# A nanobody against a Panacagrimonas perspica cupin domain

The target is a cupin domain from Panacagrimonas perspica.

Target sequence: MSTKPFVVGPDQRPSALSVMGAKITPLAPEAAMSDLQVTYQTGEEGVGPPPHSHNWDESFFITKGEVLFTCDGSTSKCNAGTFVHVLGGTVHAFSFGPGGGEILEITGKGSNAIRMFTDISQESARVR

Starting nanobody sequence, with both chains numbered sequentially: EVQLVESGGGLVQAGGSLRLSCVASGITLNGFFQAWYRQPPGNERDWVATIMLGETNYADSVKGRFTVSRDNAKNTLYLQMNSLEPEDTATYYCWDGIRRIWGQGTLVTVSS

The two are predicted to dock like this:
Amino acid sequence: MSTKPFVVGPDQRPSALSVMGAKITPLAPEAAMSDLQVTYQTGEEGVGPPPHSHNWDESFFITKGEVLFTCDGSTSKCNAGTFVHVLGGTVHAFSFGPGGGEILEITGKGSNAIRMFTDISQESARVR
Amino acid sequence: EVQLVESGGGLVQAGGSLRLSCVASGITLNGFFQAWYRQPPGNERDWVATIMLGETNYADSVKGRFTVSRDNAKNTLYLQMNSLEPEDTATYYCWDGIRRIWGQGTLVTVSS
Repeated sequence: MSTKPFVVGPDQRPSALSVMGAKITPLAPEAAMSDLQVTYQTGEEGVGPPPHSHNWDESFFITKGEVLFTCDGSTSKCNAGTFVHVLGGTVHAFSFGPGGGEILEITGKGSNAIRMFTDISQESARVR
Repeated sequence: EVQLVESGGGLVQAGGSLRLSCVASGITLNGFFQAWYRQPPGNERDWVATIMLGETNYADSVKGRFTVSRDNAKNTLYLQMNSLEPEDTATYYCWDGIRRIWGQGTLVTVSS
């Protein structure tokens, strides 16, 4: 894959993944990104992972609506415009608040986040 | 059909131990997220423990006393509860994140 700059419009994005009730759309093909993984995620009220940890950092930016972010037993209400950064190893959770929400999630190259989302999506599609 | 069935609850004296089981059918528990929650009488459902890709995490109130594990051969999620306290009294639920399904719950009552 070329290392040239690129632009990906909404109609050119990789296919969306269904992940634990959320719609997660990679913003570019994974192979086209060298140091980052970036997804756009949307969900209805209450959608989100339970408290969990992983060894990579993650950031997310609230683009629409509200996210309830939980870290170390404390919950923050994060409205659109809020930036959240979670260090690797930190137990955290989030869920979309009343009315649902949308976020941009950014992780580093070594996170395997898009692979993880792909695997979850494939497992849920196998339920009959 | 997909089902999670908890068992192992009951009445136990403070300081005692119980092991809860959650047997899955219609799905395989080798997925990413499984968790235990509990609902104390008259209260909201609270997170207890998560197991994700071999990583385990616990609520502060149970850390050091409870252990979550998964036996893939038996398709079963476990919660080992030691040094039980009256405040651990609750209905305990297992949850699978891939399918976003709950078990029916098993009641644990800890008496002093």

All structures and binding effects here are computed, not measured, and may be mistaken.

## CDR2 and the target loop around Ser53

Round 1 tries N57H, which is predicted to be detrimental to binding. The binder's Asn57, in CDR2, hydrogen-bonds to target Ser53 and rests against target Val91. Histidine keeps a bond to Ser53 but leaves Val91 to lie against target His52 and Ser53, so the ring may fit less well than the smaller amide. The starting sequence remains the working design.

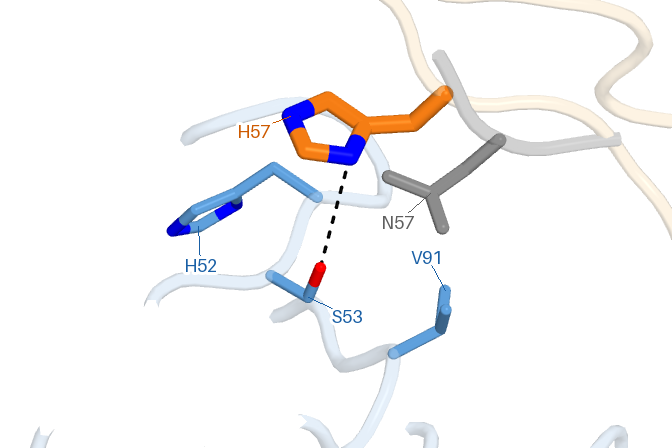
N57H beside target His52, Ser53 and Val91, with the old side chain gray, the new one orange and target residues blue. Dashes in these pictures mark polar contacts in a single prediction; the text follows the consensus of the predictions, so the two can differ.

In round 2, the N57L change hurts predicted binding. Leucine touches target His52 and Ser53, but its side chain cannot hydrogen-bond, and it too leaves Val91. Elsewhere, binder Ile98 loses target Ile120 and Glu123. Both rounds suggest that position 57 suits a compact polar group.

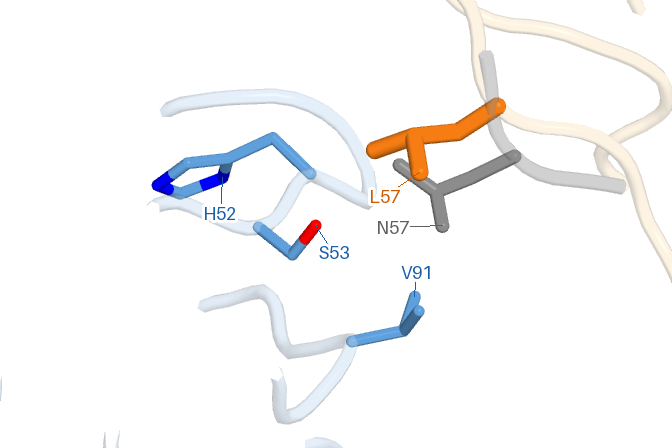
N57L beside target His52, Ser53 and Val91.

Round 3 pairs T50I with M52N in CDR2, and modelled binding goes down. Binder Thr50 hydrogen-bonds to the backbone of target Pro51, whereas isoleucine offers only nonpolar contact with target Pro50 and Pro51. Binder Met52 lies against target His52, whereas asparagine merely grazes target Met116. Either loss could be responsible.

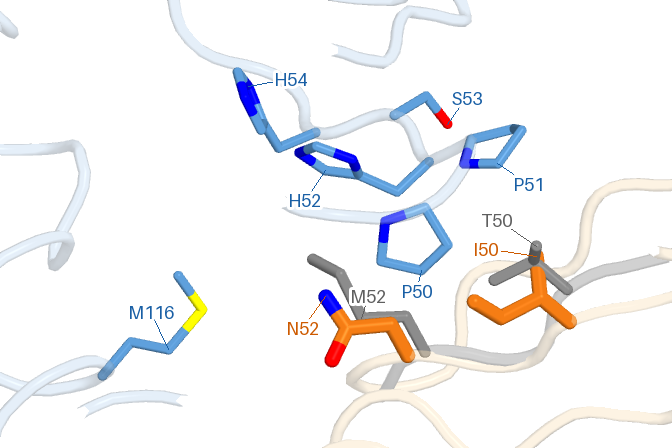
T50I and M52N with target Pro50 through His54 and Met116.

## CDR3 and CDR1 around target Met20

Round 4 introduces G97K in CDR3, and the prediction is strongly detrimental. Binder Gly97 only brushes target Met20, yet with lysine there the nanobody cannot be placed reliably on the target. Glycine may be needed for its small size or its backbone flexibility.

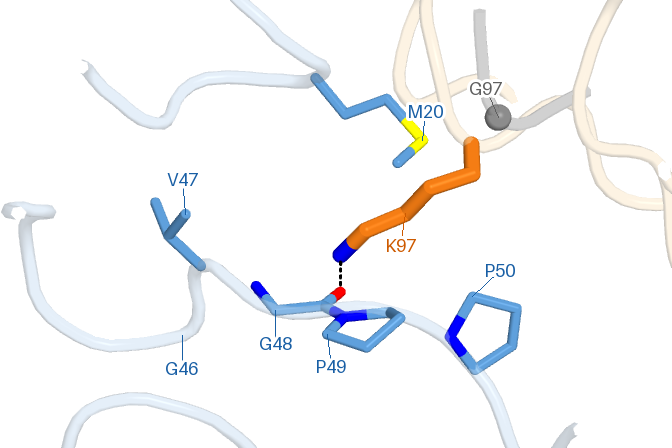
G97K near target Met20 and Gly46 through Pro50.

In round 5, combining M52L and G97L badly hurts predicted binding. No dependable complex emerges to show what becomes of their contacts with target His52 and Met20. Replacing binder Gly97 is again a plausible cause, though M52L cannot be cleared.

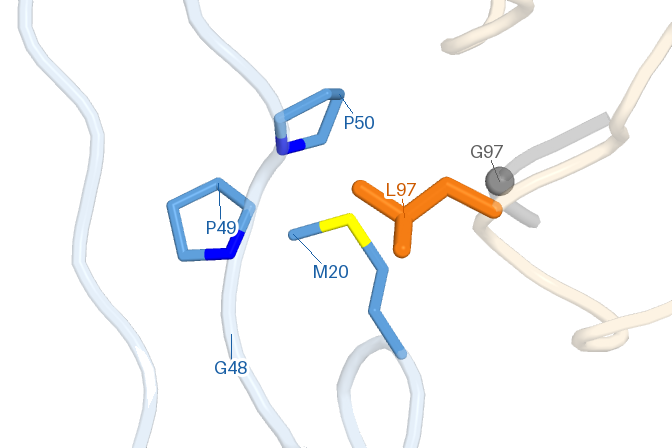
G97L near target Met20, Gly48, Pro49 and Pro50.

With F33Y and I98S in round 6, computed binding drops sharply. Binder Phe33, in CDR1, sits against target Met20, Pro50 and His52, while Ile98, in CDR3, meets the target's helical Ile120, Glu123 and Ser124. Both substitutions bring hydroxyls to nonpolar side-chain positions, where burying them may be costly, but the variant has no trustworthy pose in which to check this.

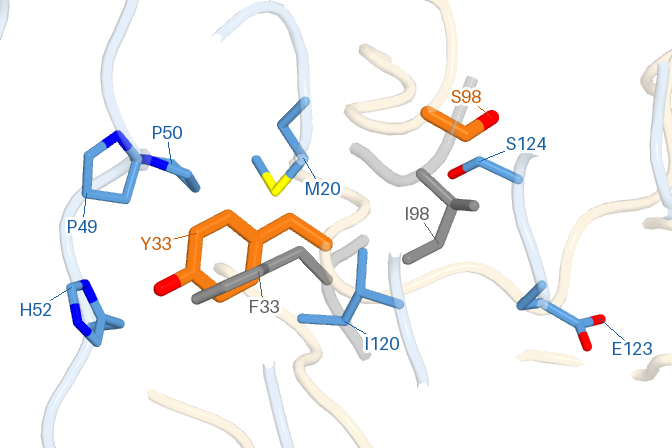
F33Y and I98S with target Met20, Pro50, His52, Ile120, Glu123 and Ser124.

Round 7 brings F33N and R100N, a pair predicted to be highly detrimental. Binder Arg100, in CDR3, hydrogen-bonds to the backbone of target Met20 and leans on Met20 and Gly21. Shortening both it and binder Phe33 plausibly uncovers this patch, although the variant's placement is too uncertain to tell.

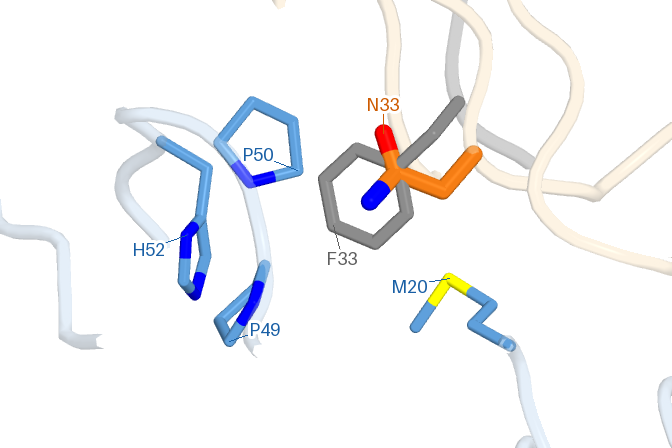
F33N among target Met20, Pro49, Pro50 and His52.

## The target's helical surface and neighboring loops

In round 8, the R99L change in CDR3 is neutral for predicted binding. Binder Arg99 hydrogen-bonds to the backbone of target Glu123, while leucine instead makes nonpolar contact with target Val127. The exchange appears roughly even, and the working design keeps arginine.

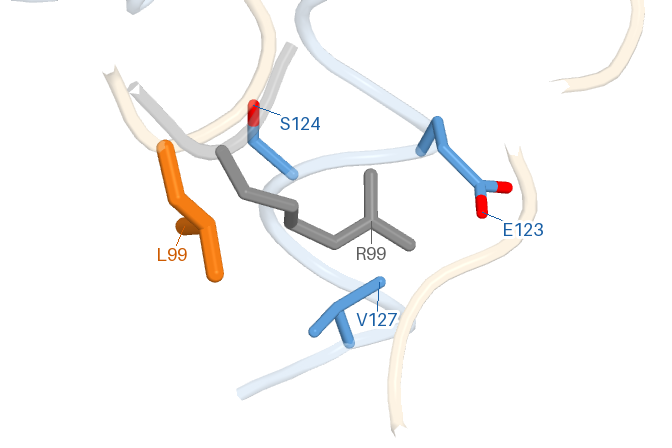
R99L beside target Glu123, Ser124 and Val127.

Round 9 combines T50K with N57H, and modelled binding falls steeply, leaving no reliable pose. N57H alone is less damaging, which implicates the lysine or the pairing. A long, charged side chain probably cannot reproduce binder Thr50's close bond to the backbone of target Pro51.

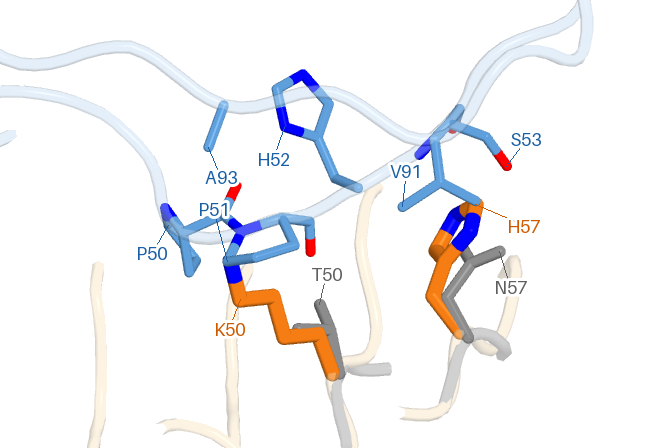
T50K and N57H, laid onto the earlier design's pose, with target Pro50 through Ser53, Val91 and Ala93.

As far as predicted binding goes, I98V in round 10 is beneficial. Valine keeps isoleucine's contacts with target Ile120, Glu123 and Ser124, and binder Asn57 gains contact with target His52. Valine is still branched and nonpolar but one carbon smaller, so it may sit more easily against the helix, though the unchanged local contacts do not explain the gain. I98V enters the working design.

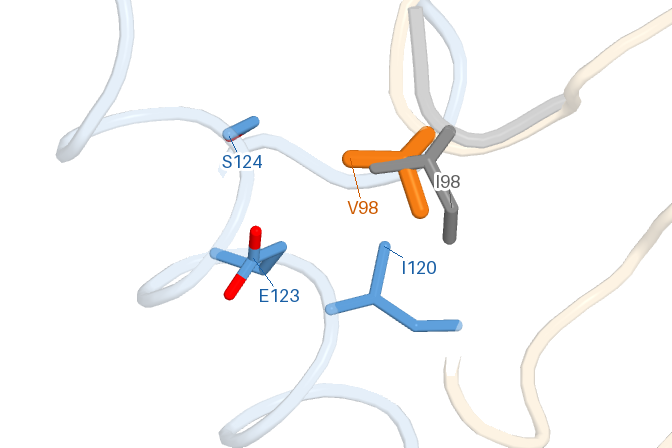
I98V against target Ile120, Glu123 and Ser124.

Round 11 tests F33Y alone, and it hurts predicted binding. Tyrosine retains target Met20, Pro50 and His52 but trades Pro49 for Ile120. Binder Arg99 shifts its hydrogen bond from the backbone of target Glu123 to that of Arg126 and loses target Val127, while binder Thr28 gains a bond to target Arg128. The added hydroxyl seems to nudge the wider interface, and new hydrogen bonds do not guarantee a net gain.

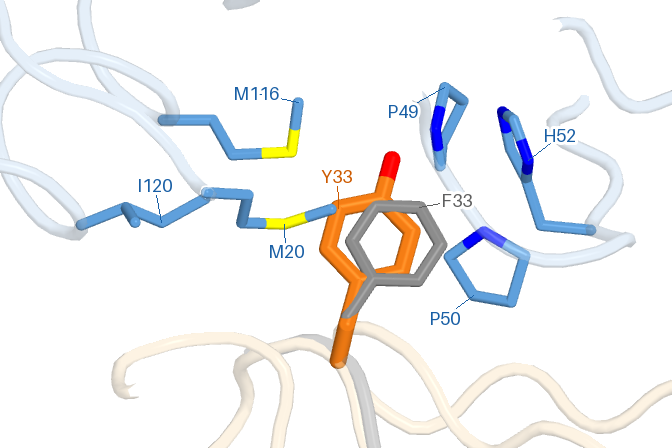
F33Y among target Met20, Pro49, Pro50, His52, Met116 and Ile120.

With G26S and R99N in round 12, expected binding goes far down, and no convincing complex forms. In the working design, binder Gly26 in CDR1 just skims target Val127, while Arg99 bonds to the backbone of target Glu123 and Val127 and lies along Ser124 and Val127. Asparagine may lack both arginine's reach and leucine's nonpolar surface, but losing the glycine could also matter.

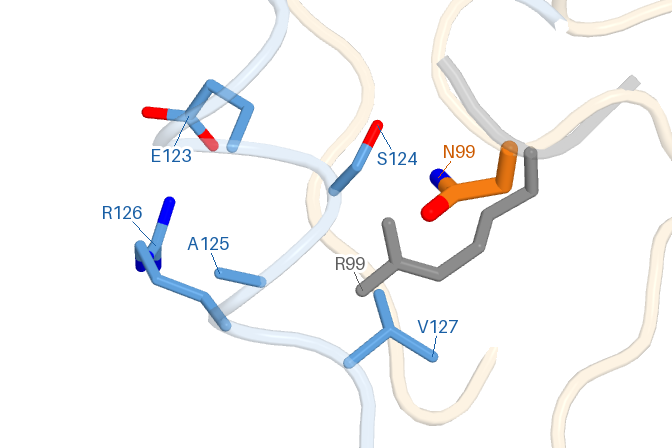
R99N beside target Glu123 through Val127.

## CDR1 and CDR2 around target His52 and the interface rim

Round 13 joins F33M and N57D, which together are predicted to be beneficial. Methionine preserves phenylalanine's contacts with target Met20, Pro49, Pro50 and His52 using a more flexible side chain. Aspartate, close to asparagine in size, keeps target His52, Val91 and the bond to Ser53, and adds a bond to the Ser53 backbone. A carboxylate is a good hydrogen-bond acceptor, which may help, but neither substitution is tested alone. Both join the working design.

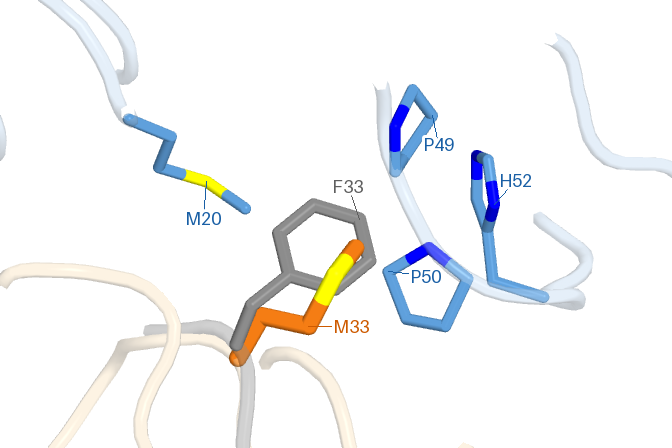
F33M among target Met20, Pro49, Pro50 and His52.

In round 14, the T28H change in CDR1 is neutral for modelled binding. Threonine and histidine alike only graze target Glu123, so this position probably contributes little. The binder keeps Thr28.

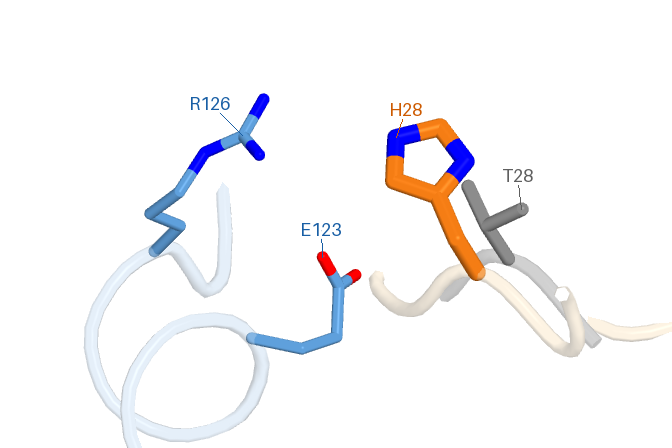
T28H near target Glu123 and Arg126.

Round 15 applies M33F and R99F, and predicted binding plunges, with no credible placement on the target. Phenylalanine at binder position 33 fits earlier designs, so suspicion falls on R99F, which replaces the hydrogen-bond donor to target Glu123 with a rigid ring. However, binder Phe33 has not previously been paired with Asp57, so the cause remains open.

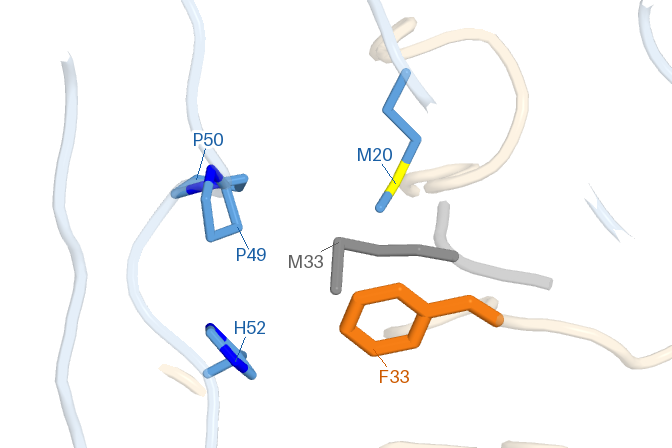
M33F among target Met20, Pro49, Pro50 and His52.

Round 16 tries T56P in CDR2, which is computed to be severely detrimental. Binder Thr56 has no consistent target contact and the variant has no settled pose, so contacts cannot explain this. Proline restricts the backbone and may distort the loop that presents binder Asp57.

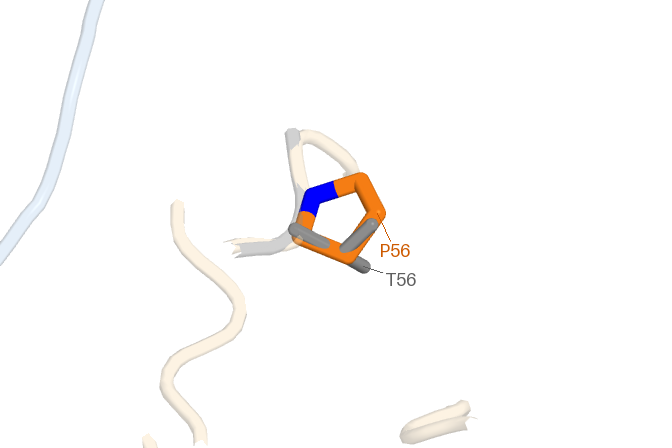
T56P laid onto the earlier design's pose, with no target residue close enough to be drawn.

With T28R and M52F in round 17, predicted binding stays put. Arginine, like threonine, only brushes target Glu123. Phenylalanine keeps methionine's contact with target His52 and also reaches target His54, Trp56 and Met116. The broader contact brings no evident gain in this pairing, and neither substitution is kept.

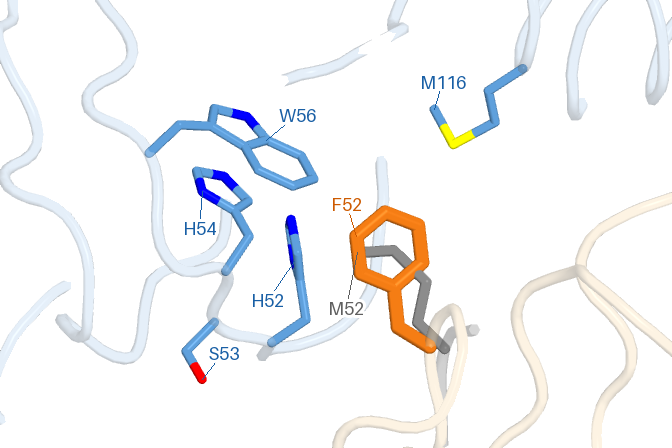
M52F with target His52, Ser53, His54, Trp56 and Met116.

## The whole interface

The best design overall carries F33M, N57D and I98V. It is predicted to bind better than the starting nanobody, with moderate confidence in the modelled interface.

Final sequence: EVQLVESGGGLVQAGGSLRLSCVASGITLNGFMQAWYRQPPGNERDWVATIMLGETDYADSVKGRFTVSRDNAKNTLYLQMNSLEPEDTATYYCWDGVRRIWGQGTLVTVSS

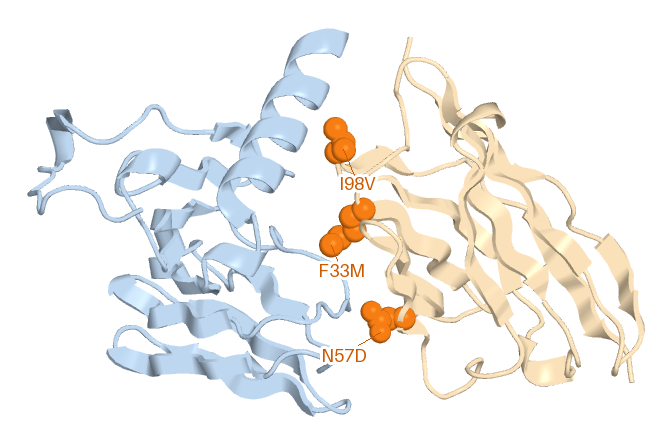
The final complex, with the target pale blue, the binder pale orange and side chains that differ from the start as orange spheres.

At the target's loops, the predictions favor nonpolar cover with compact polar anchors. Binder position 33 suits a nonpolar side chain against target Met20, Pro49, Pro50 and His52, and position 57 suits a small hydrogen-bond acceptor facing target Ser53. Methionine and aspartate are the best pair tried. Binder Thr50 bonds to the backbone of target Pro51, while methionine, or apparently phenylalanine, at binder position 52 covers target His52. Binder Trp47 and Trp95 rest on target Pro51 and Pro50, and binder Arg100 on target Met20 and Gly21, though their individual importance is untested.

At the target's helical surface, the predictions favor a small branched valine at binder position 98, against target Glu123 and Ser124. Binder position 99 accepts arginine for a backbone bond or leucine for nonpolar contact. The binder's unvaried Phe32 meets target Asp119, Ile120 and Glu123, and its Leu53 meets target Met116.

In the binder, the predictions argue against bulk at Gly97, proline at 56, tyrosine at 33, and histidine or leucine at 57. Replacing Thr50 or putting asparagine or phenylalanine at 99 also looks risky, although that evidence comes only from paired substitutions.